User: The target is a bacterial YcfA-like protein, possibly a single domain of it, and the binder is an antibody Fv.

Target sequence: MTKIDKLIARLLAKPKDLTFDELVAIFKSFGFEVGNKGKTSGSRVEFYSEELDISFYTHKPHPSSIVKSYVIKEVIVFLKEKELL

Starting Fv: VH: EVQLQESGPSLVKPSQTLSLTCSVTGDAQNKVKVSWIRKFPGNKLEYMGYITKRDKTNYHPSLKSRISITRDTSKNQYYLQLNSVTTEDTATYYCASFRLGVWGAGTTVTVSS VL: DIVLTQSPATLSVTPGDSVSLSCRASQSVFAMLHWYQQKSHESPRLLIKYLLQATSGIPSRFSGSGSGTDFTLSINSVETEDFGMYFCQQRRPGQNTFGGGTKLEIK

Predicted starting complex, target first:
């Protein structure tokens, strides 16, 4: 198994300790690019796929780097709805 | 259901411009990103480029100087132009939506004097 | 820049055999690896997308595996309808390329 396969398996297990860097790596493995739309220290983040012309929007977690559980659930739903999982 | 169909000349002379049309029909035709792909004799596939629903284009670097991909939303058509063709451009040309997994039937173009 | 090398170029089998088709990338393509079937006089048909996902209507005898740079399309118990060309494709942003193909033919 590669590092990315392990990260996807972690995501699907709905972990309480997934980091934002891990979330970024997961999206990049599906061809998404990361953009920053915010003007504050808790900046808005866009994961976008030019190939598929779709985006997922969220906020960088603050003050910790841990992605909140509801975001993980939304990411799983998004990836399944877009037939990436 | 979305369907794609290529059309255009089957024979083009060297140094001329190859012009092909992709006609899109079906439910989501105005939201389709169209890519162009060609298959050479010997079954080699080459991605050529795409155009988005916002008219942004992406071209394969080897073709960038002579390719143009455009569209007409009112006709649900996408266009490929390839300038200054040579016999090496002889291929079957396809339009496709990779997102939808749909390809046209392909049109064979021979470049010959 | 990203080269996909498929092997073997031709694979001759009897219906009922199980086979594996290889696709190797010159650099990591992550999960952006897709498999197509193309029969004579037909357009390519998407079999497996994003490394592992069979598309709708694809028989369960087809499966994808691999990671990073080494990928395999497996066909368990080949049927007569399976003969034709098989292509891998990677679609990393800005670097869309196809493999050279494997011809699956009857022995």
């Amino acid at each position: 198994m590669t590092k990315i396969d392990k990260l996807i398996a972690r995501l699907l297990a709905k972990p309480k300790d997934l980091t934002f860097d891990e979330l970024v790596a997961i999206f990049k493995s599906f061809g998404f690019e990361v953009g920053n739309k915010g003007k504050t220290s808790g900046s808005r983040v866009e994961f976008y796929s030019e190939e598929l012309d779709i985006s997922f929007y969220t906020h960088k977690p603050h003050p910790s780097s841990i992605v909140k559980s509801y975001v993980i659930k939304e990411v799983i739903v998004f990836l399944k709805e877009k037939e990436l999982l | 259901e979305v369907q794609l169909q290529e059309s255009g000349p089957s024979l083009v002379k060297p140094s001329q411009t190859l012009s092909l049309t992709c006609s899109v029909t079906g439910d989501a035709q105005n939201k389709v990103k169209v890519s162009w792909i060609r298959k050479f004799p010997g079954n080699k596939l080459e991605y050529m480029g795409y155009i988005t629903k916002r008219d942004k284009t992406n071209y394969h670097p080897s073709l960038k100087s002579r390719i143009s991909i455009t569209r007409d939303t009112s006709k649900n058509q996408y266009y490929l132009q390839l300038n200054s063709v040579t016999t090496e451009d002889t291929a079957t040309y396809y339009c496709a939506s990779f997102r939808l997994g749909v390809w046209g039937a392909g049109t064979t173009v021979t470049v010959s004097s | 820049d990203i080269v996909l090398t498929q092997s073997p170029a031709t694979l001759s089998v009897t219906p009922g055999d199980s086979v594996s088709l290889s696709c190797r990338a010159s650099q990591s393509v992550f999960a952006m690896l897709h498999w197509y079937q193309q029969k004579s006089h037909e357009s390519p048909r998407l079999l497996i997308k994003y490394l592992l996902q069979a598309t709708s209507g694809i028989p369960s005898r087809f499966s994808g595996s691999g990671s990073g740079t080494d990928f395999t399309l497996s066909i368990n118990s080949v049927e007569t309808e399976d003969f034709g060309m098989y292509f891998c494709q990677q679609r990393r942003p800005g670097q869309n390329t196809f493999g050279g193909g494997t011809k699956l033919e009857i022995k």

What site are we looking at?

Advisor: On the target, it spans a helix end around S29 and F30, two strands joined by a loop carrying E50, E51 and L52, and the C-terminal residues E83 to L85. Numbering runs sequentially along each chain, including VH and VL. All structures and binding effects here are predictions, not experimental results. Each trial alters the template, the best design so far.

User: What does VL A31G do in CDR-L1?

Advisor: It ranks worse, so the starting design remains the template. Glycine removes a methyl group and frees the backbone, but neither version is placed reliably on the target, so contacts cannot explain the result.

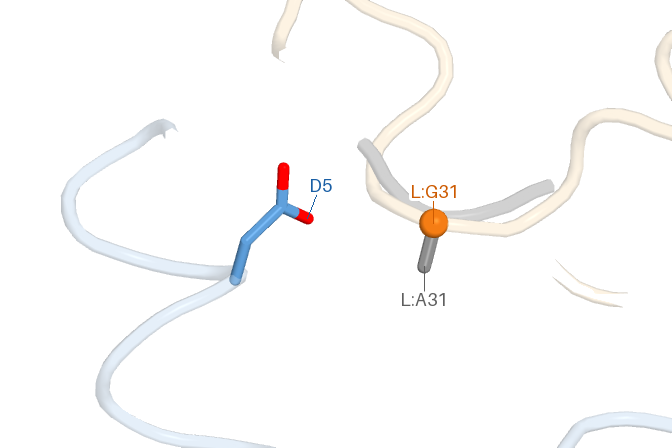
VL A31G near target D5, with the old binder laid onto the new pose, the old side chain gray, the new one orange and target residues blue. Each close-up shows one of several predicted models, with close polar atoms joined by dashes; only those that persist from model to model count as bonds in the text.

User: And VH T52N/VL R91G?

Advisor: The pair ranks better and becomes the template. The Fv now has a credible placement, in which VH N52 in CDR-H2 grazes target Y48 and D53, and VL G91 in CDR-L3 grazes target E51. Asparagine may suit that polar surface, or removing a bulky arginine may make room, but neither substitution is tested alone.

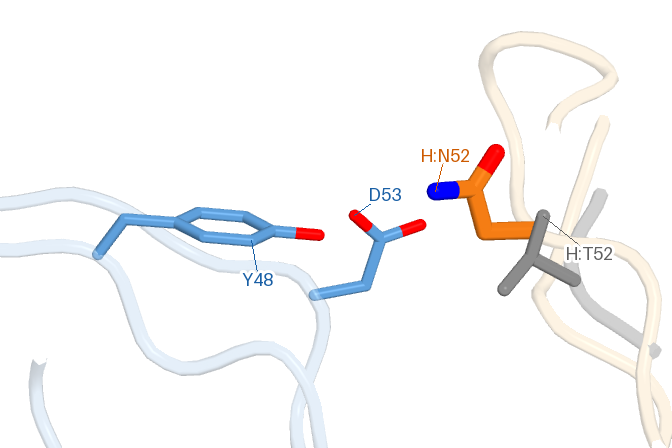
VH T52N with target Y48 and D53.

User: How does VL G94K fare in CDR-L3?

Advisor: It is expected to be a stronger binder and is carried forward. Neither glycine nor lysine holds a consistent contact with the target here. The added positive charge may complement the acidic surface nearby, though that is only an inference.

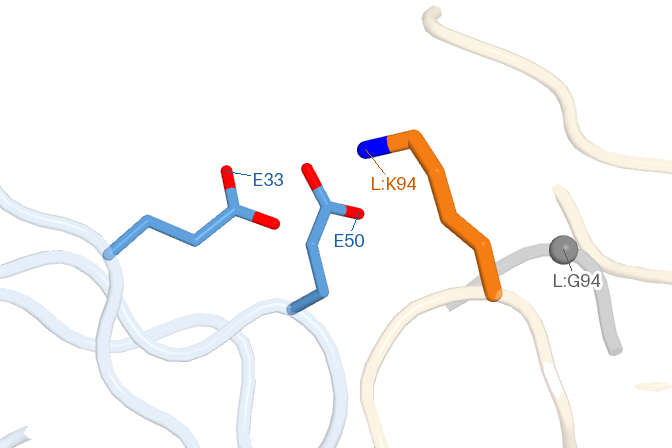
VL G94K with target E33 and E50.

User: What about VH F98P in CDR-H3?

Advisor: It ranks far worse and is dropped. VH F98 rests against target E51 and L52, whereas the proline variant has no dependable binding position. Proline removes the aromatic surface and constrains the backbone, and either could matter.

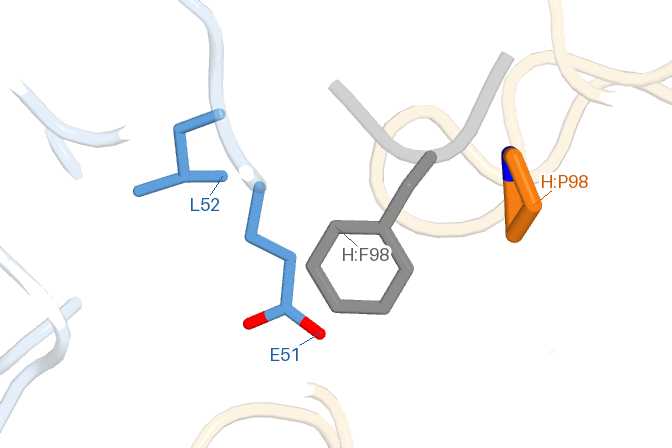
VH F98P laid onto the template's pose, with target E51 and L52.

User: What happens with VH K33L in CDR-H1?

Advisor: By the model, it is far less likely to bind, so lysine stays. VH K33 hydrogen-bonds to the backbone of target E50 and E51 and lies against D53. Leucine's side chain cannot donate those bonds, which may be why no convincing complex emerges.

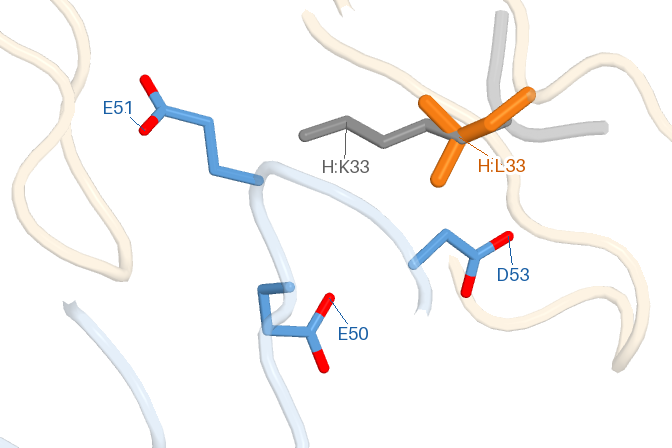
VH K33L laid onto the template's pose, with target E50, E51 and D53.

User: And VL F30I in CDR-L1?

Advisor: This ranks far worse and is not kept. VL F30 sits against target S29 at the helix end, and with isoleucine the Fv's placement becomes uncertain. Both are hydrophobic, so the flat ring's shape or reach probably matters.

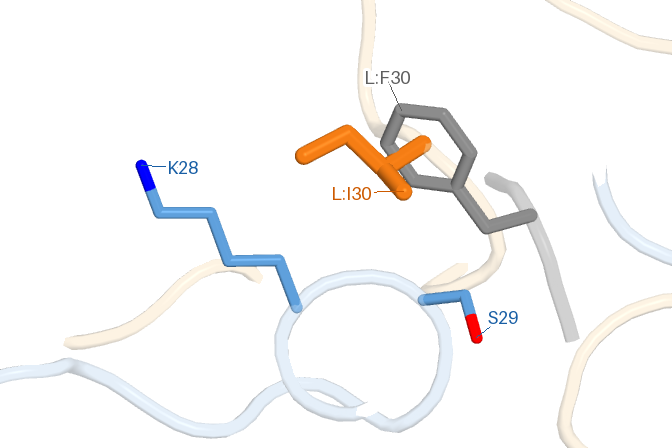
VL F30I with target K28 and S29.

User: What comes of VL M32D/Y50L?

Advisor: A far weaker binder is expected, and the template stands. VL M32 in CDR-L1 contacts target F30 and G31. VL Y50 in CDR-L2 covers target F30, L52 and L84 and hydrogen-bonds to E51. The variant has no reliable placement. A charge beside this hydrophobic patch and the loss of the tyrosine could each hurt, but their effects cannot be separated.

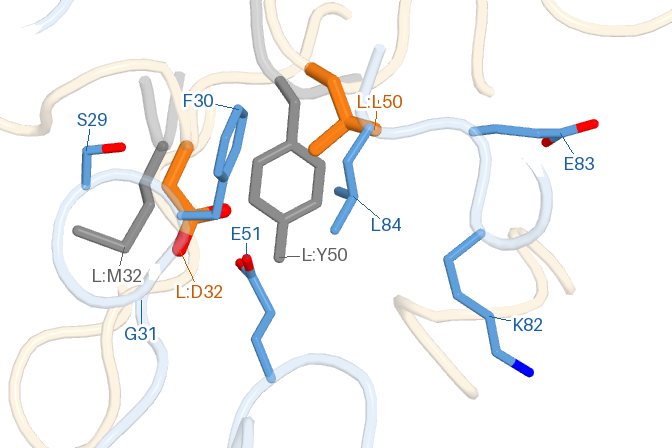
VL M32D/Y50L laid onto the template's pose, with target residues including F30, G31, E51 and L84.

User: How about VL Y50E alone?

Advisor: It ranks far worse, so tyrosine is retained. The ring that meets target F30, L52 and L84 is gone, and the complex is no longer well defined. Glutamate probably suits those nonpolar residues poorly and may repel target E51.

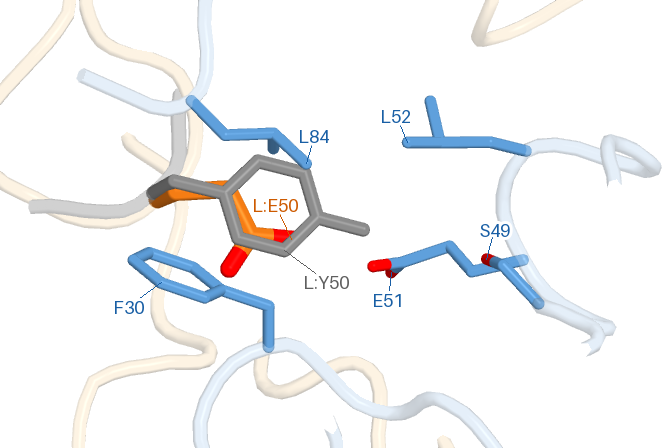
VL Y50E laid onto the template's pose, with target F30, S49, E51, L52 and L84.

User: What does VH K33Y do?

Advisor: The model makes binding far less likely, and the substitution is discarded. No trustworthy arrangement replaces the one in which lysine bonds to the backbone of target E50 and E51. Tyrosine can donate a hydrogen bond too, so lysine's charge or slender flexibility seems important.

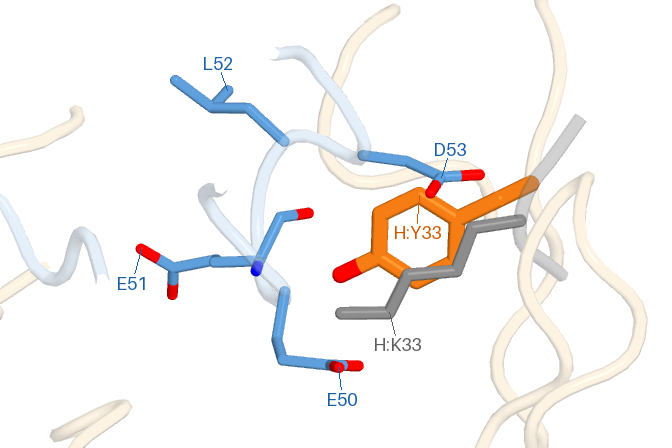
VH K33Y laid onto the template's pose, with target E50 to D53.

User: And VH F98I?

Advisor: It ranks worse, leaving the template unchanged. Where phenylalanine presses on target E51 and L52, isoleucine only brushes E51, and VL A31 also loses its packing against target F30. The smaller, branched side chain apparently cannot fill the same space.

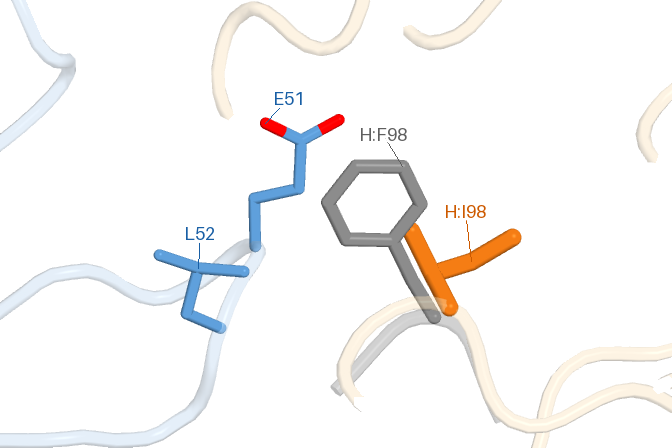
VH F98I with target E51 and L52.

User: What about VL M32V?

Advisor: This ranks far better and becomes the template. Methionine contacts target F30 and G31, while valine keeps only F30. Elsewhere, the VL K94 backbone gains a hydrogen bond to target E50, and VL N96 gains one to target E51. In exchange, target E51 loses its backbone bond from VH K33, its bond with VL Y50 and its packing against VL H34. A compact hydrophobic residue may let CDR-L3 settle against the acidic loop.

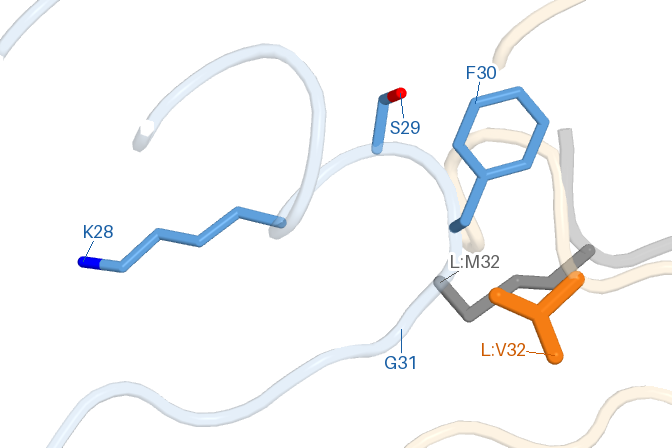
VL M32V with target K28 to G31.

User: How does VL F30K fare?

Advisor: It is expected to be a far weaker binder and is set aside. The template's ring still leans on target S29, while the lysine variant cannot be placed with confidence. As with isoleucine, losing the ring is a plausible cause, and nearby target K28 might also disfavor a positive charge.

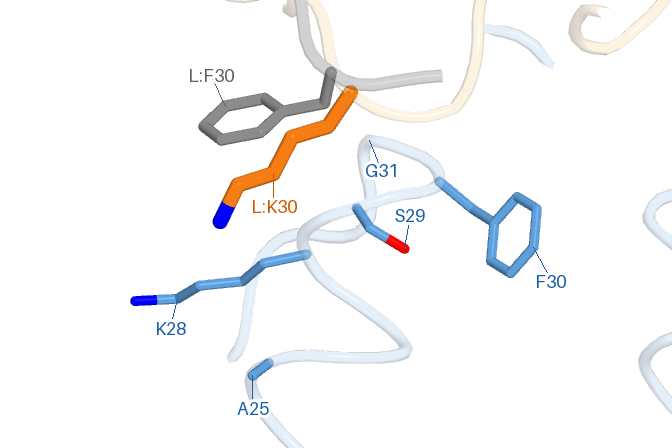
VL F30K laid onto the template's pose, with target A25 and K28 to G31.

User: What does VH K33L do on this template?

Advisor: Again it ranks far worse, and lysine stays. Lysine bonds to the target E50 backbone and rests on D53, whereas leucine only skims target E50, E51 and D53. VL H34 and VL Y50 regain their contacts with target E51, but VH R54 loses its salt bridge to target E46, its packing on Y48 and its hydrogen bond to S55. This suggests that VH K33 also helps position CDR-H2.

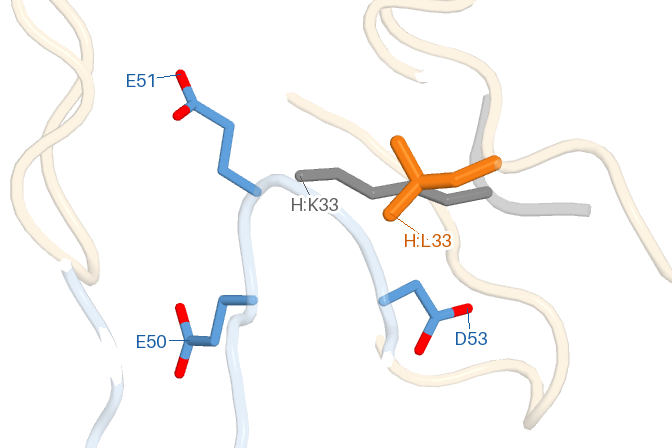
VH K33L with target E50, E51 and D53.

User: And VH K53N in CDR-H2?

Advisor: By the model, this variant is far less likely to bind, so it is not adopted. Asparagine still touches and hydrogen-bonds to target D53, but lysine's bonds involving the backbone on either side disappear. VH N52 loses its packing on target D53, VL P93 loses target E50 while gaining G31, and VL K94 loses a salt bridge to target E50. The disturbance appears to spread across both chains.

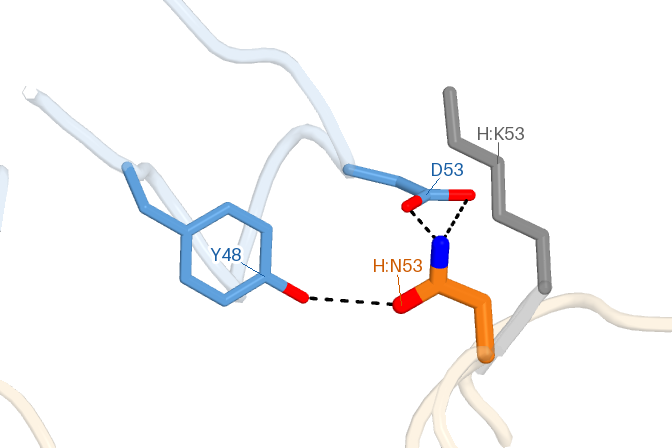
VH K53N with target Y48 and D53.

User: What about VH F98L/VL F30N?

Advisor: The pair ranks far worse, and both phenylalanines stay. It removes the rings lying against target E51 and L52 and against target S29, leaving no clear binding arrangement. That fits the other substitutions at these positions, though each one's share is unknown.

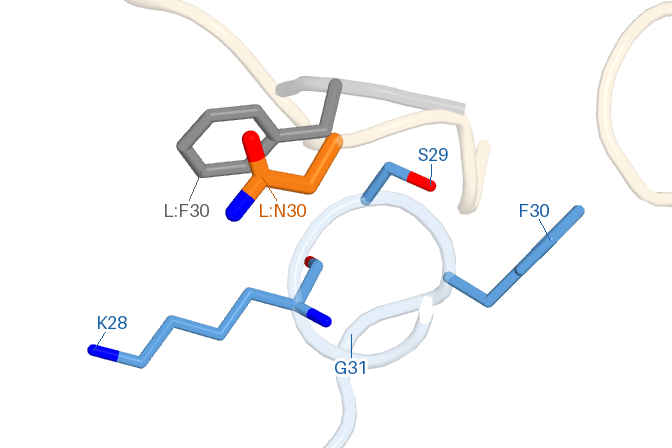
VL F30N laid onto the template's pose, with target K28 to G31.

User: What happens with VL N96R in CDR-L3?

Advisor: A far weaker binder is predicted, so the template holds. Asparagine hydrogen-bonds to target E51, while arginine packs against and forms salt bridges with target E50 and E51. VL Q89 also gains a bond to target E51, but VL K94 loses its salt bridge to target E50. These seemingly favorable contacts do not explain the drop, although arginine may crowd the loop or compete with VL K94.

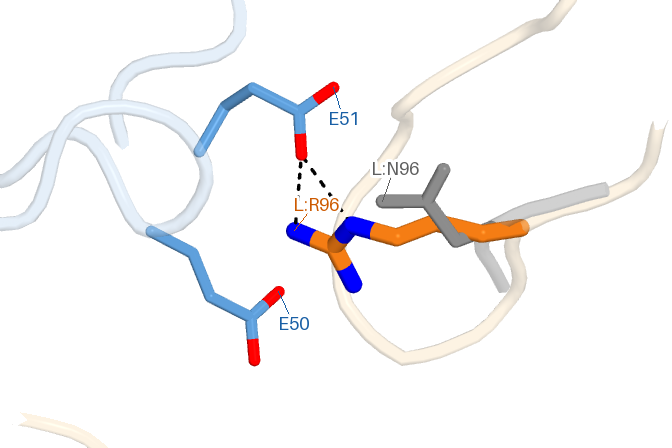
VL N96R with target E50 and E51.

User: Which design is best overall?

Advisor: The one carrying VH T52N and VL M32V/R91G/G94K. It ranks far better than the start, and its interface is predicted with confidence.

Final Fv: VH: EVQLQESGPSLVKPSQTLSLTCSVTGDAQNKVKVSWIRKFPGNKLEYMGYINKRDKTNYHPSLKSRISITRDTSKNQYYLQLNSVTTEDTATYYCASFRLGVWGAGTTVTVSS VL: DIVLTQSPATLSVTPGDSVSLSCRASQSVFAVLHWYQQKSHESPRLLIKYLLQATSGIPSRFSGSGSGTDFTLSINSVETEDFGMYFCQQGRPKQNTFGGGTKLEIK

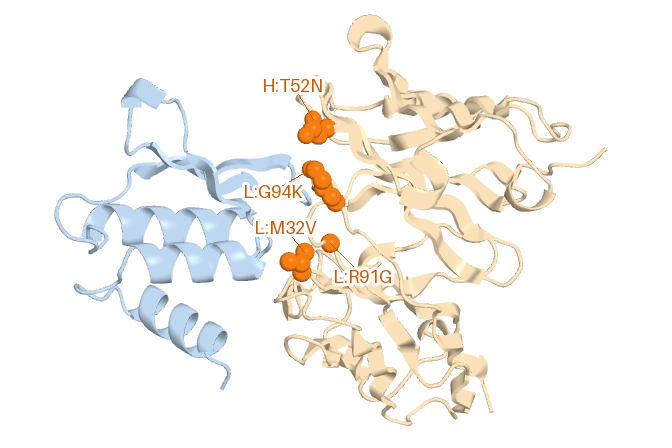
The final complex, with the target pale blue, the binder pale orange and side chains that differ from the start as orange spheres.

User: What does this target want from a binder?

Advisor: The predictions favor well-placed positive charges and hydrogen-bonding groups around the acidic loop and strands. VH K33, VH Y50 and VL K94 engage target E50, while VL H34 and VL N96 bond to target E51. VH N52, K53 and R54 together cover target E46, Y48, D53 and S55, and VL K49 pairs with target E83 near the C terminus.

They also favor aromatic rings at VH F98 against target E51 and L52, at VL F30 against target S29, and at VL Y50 over target F30, L52 and L84. Beside target F30, the compact VL V32 is preferred to methionine.

They disfavor replacing those rings, even with hydrophobic isoleucine where it is tried, and exchanging VH K33 or K53 for the neutral residues tested. Nor is more positive charge always helpful: at VL position 96, a small amide ranks far better than arginine, despite arginine's salt bridges.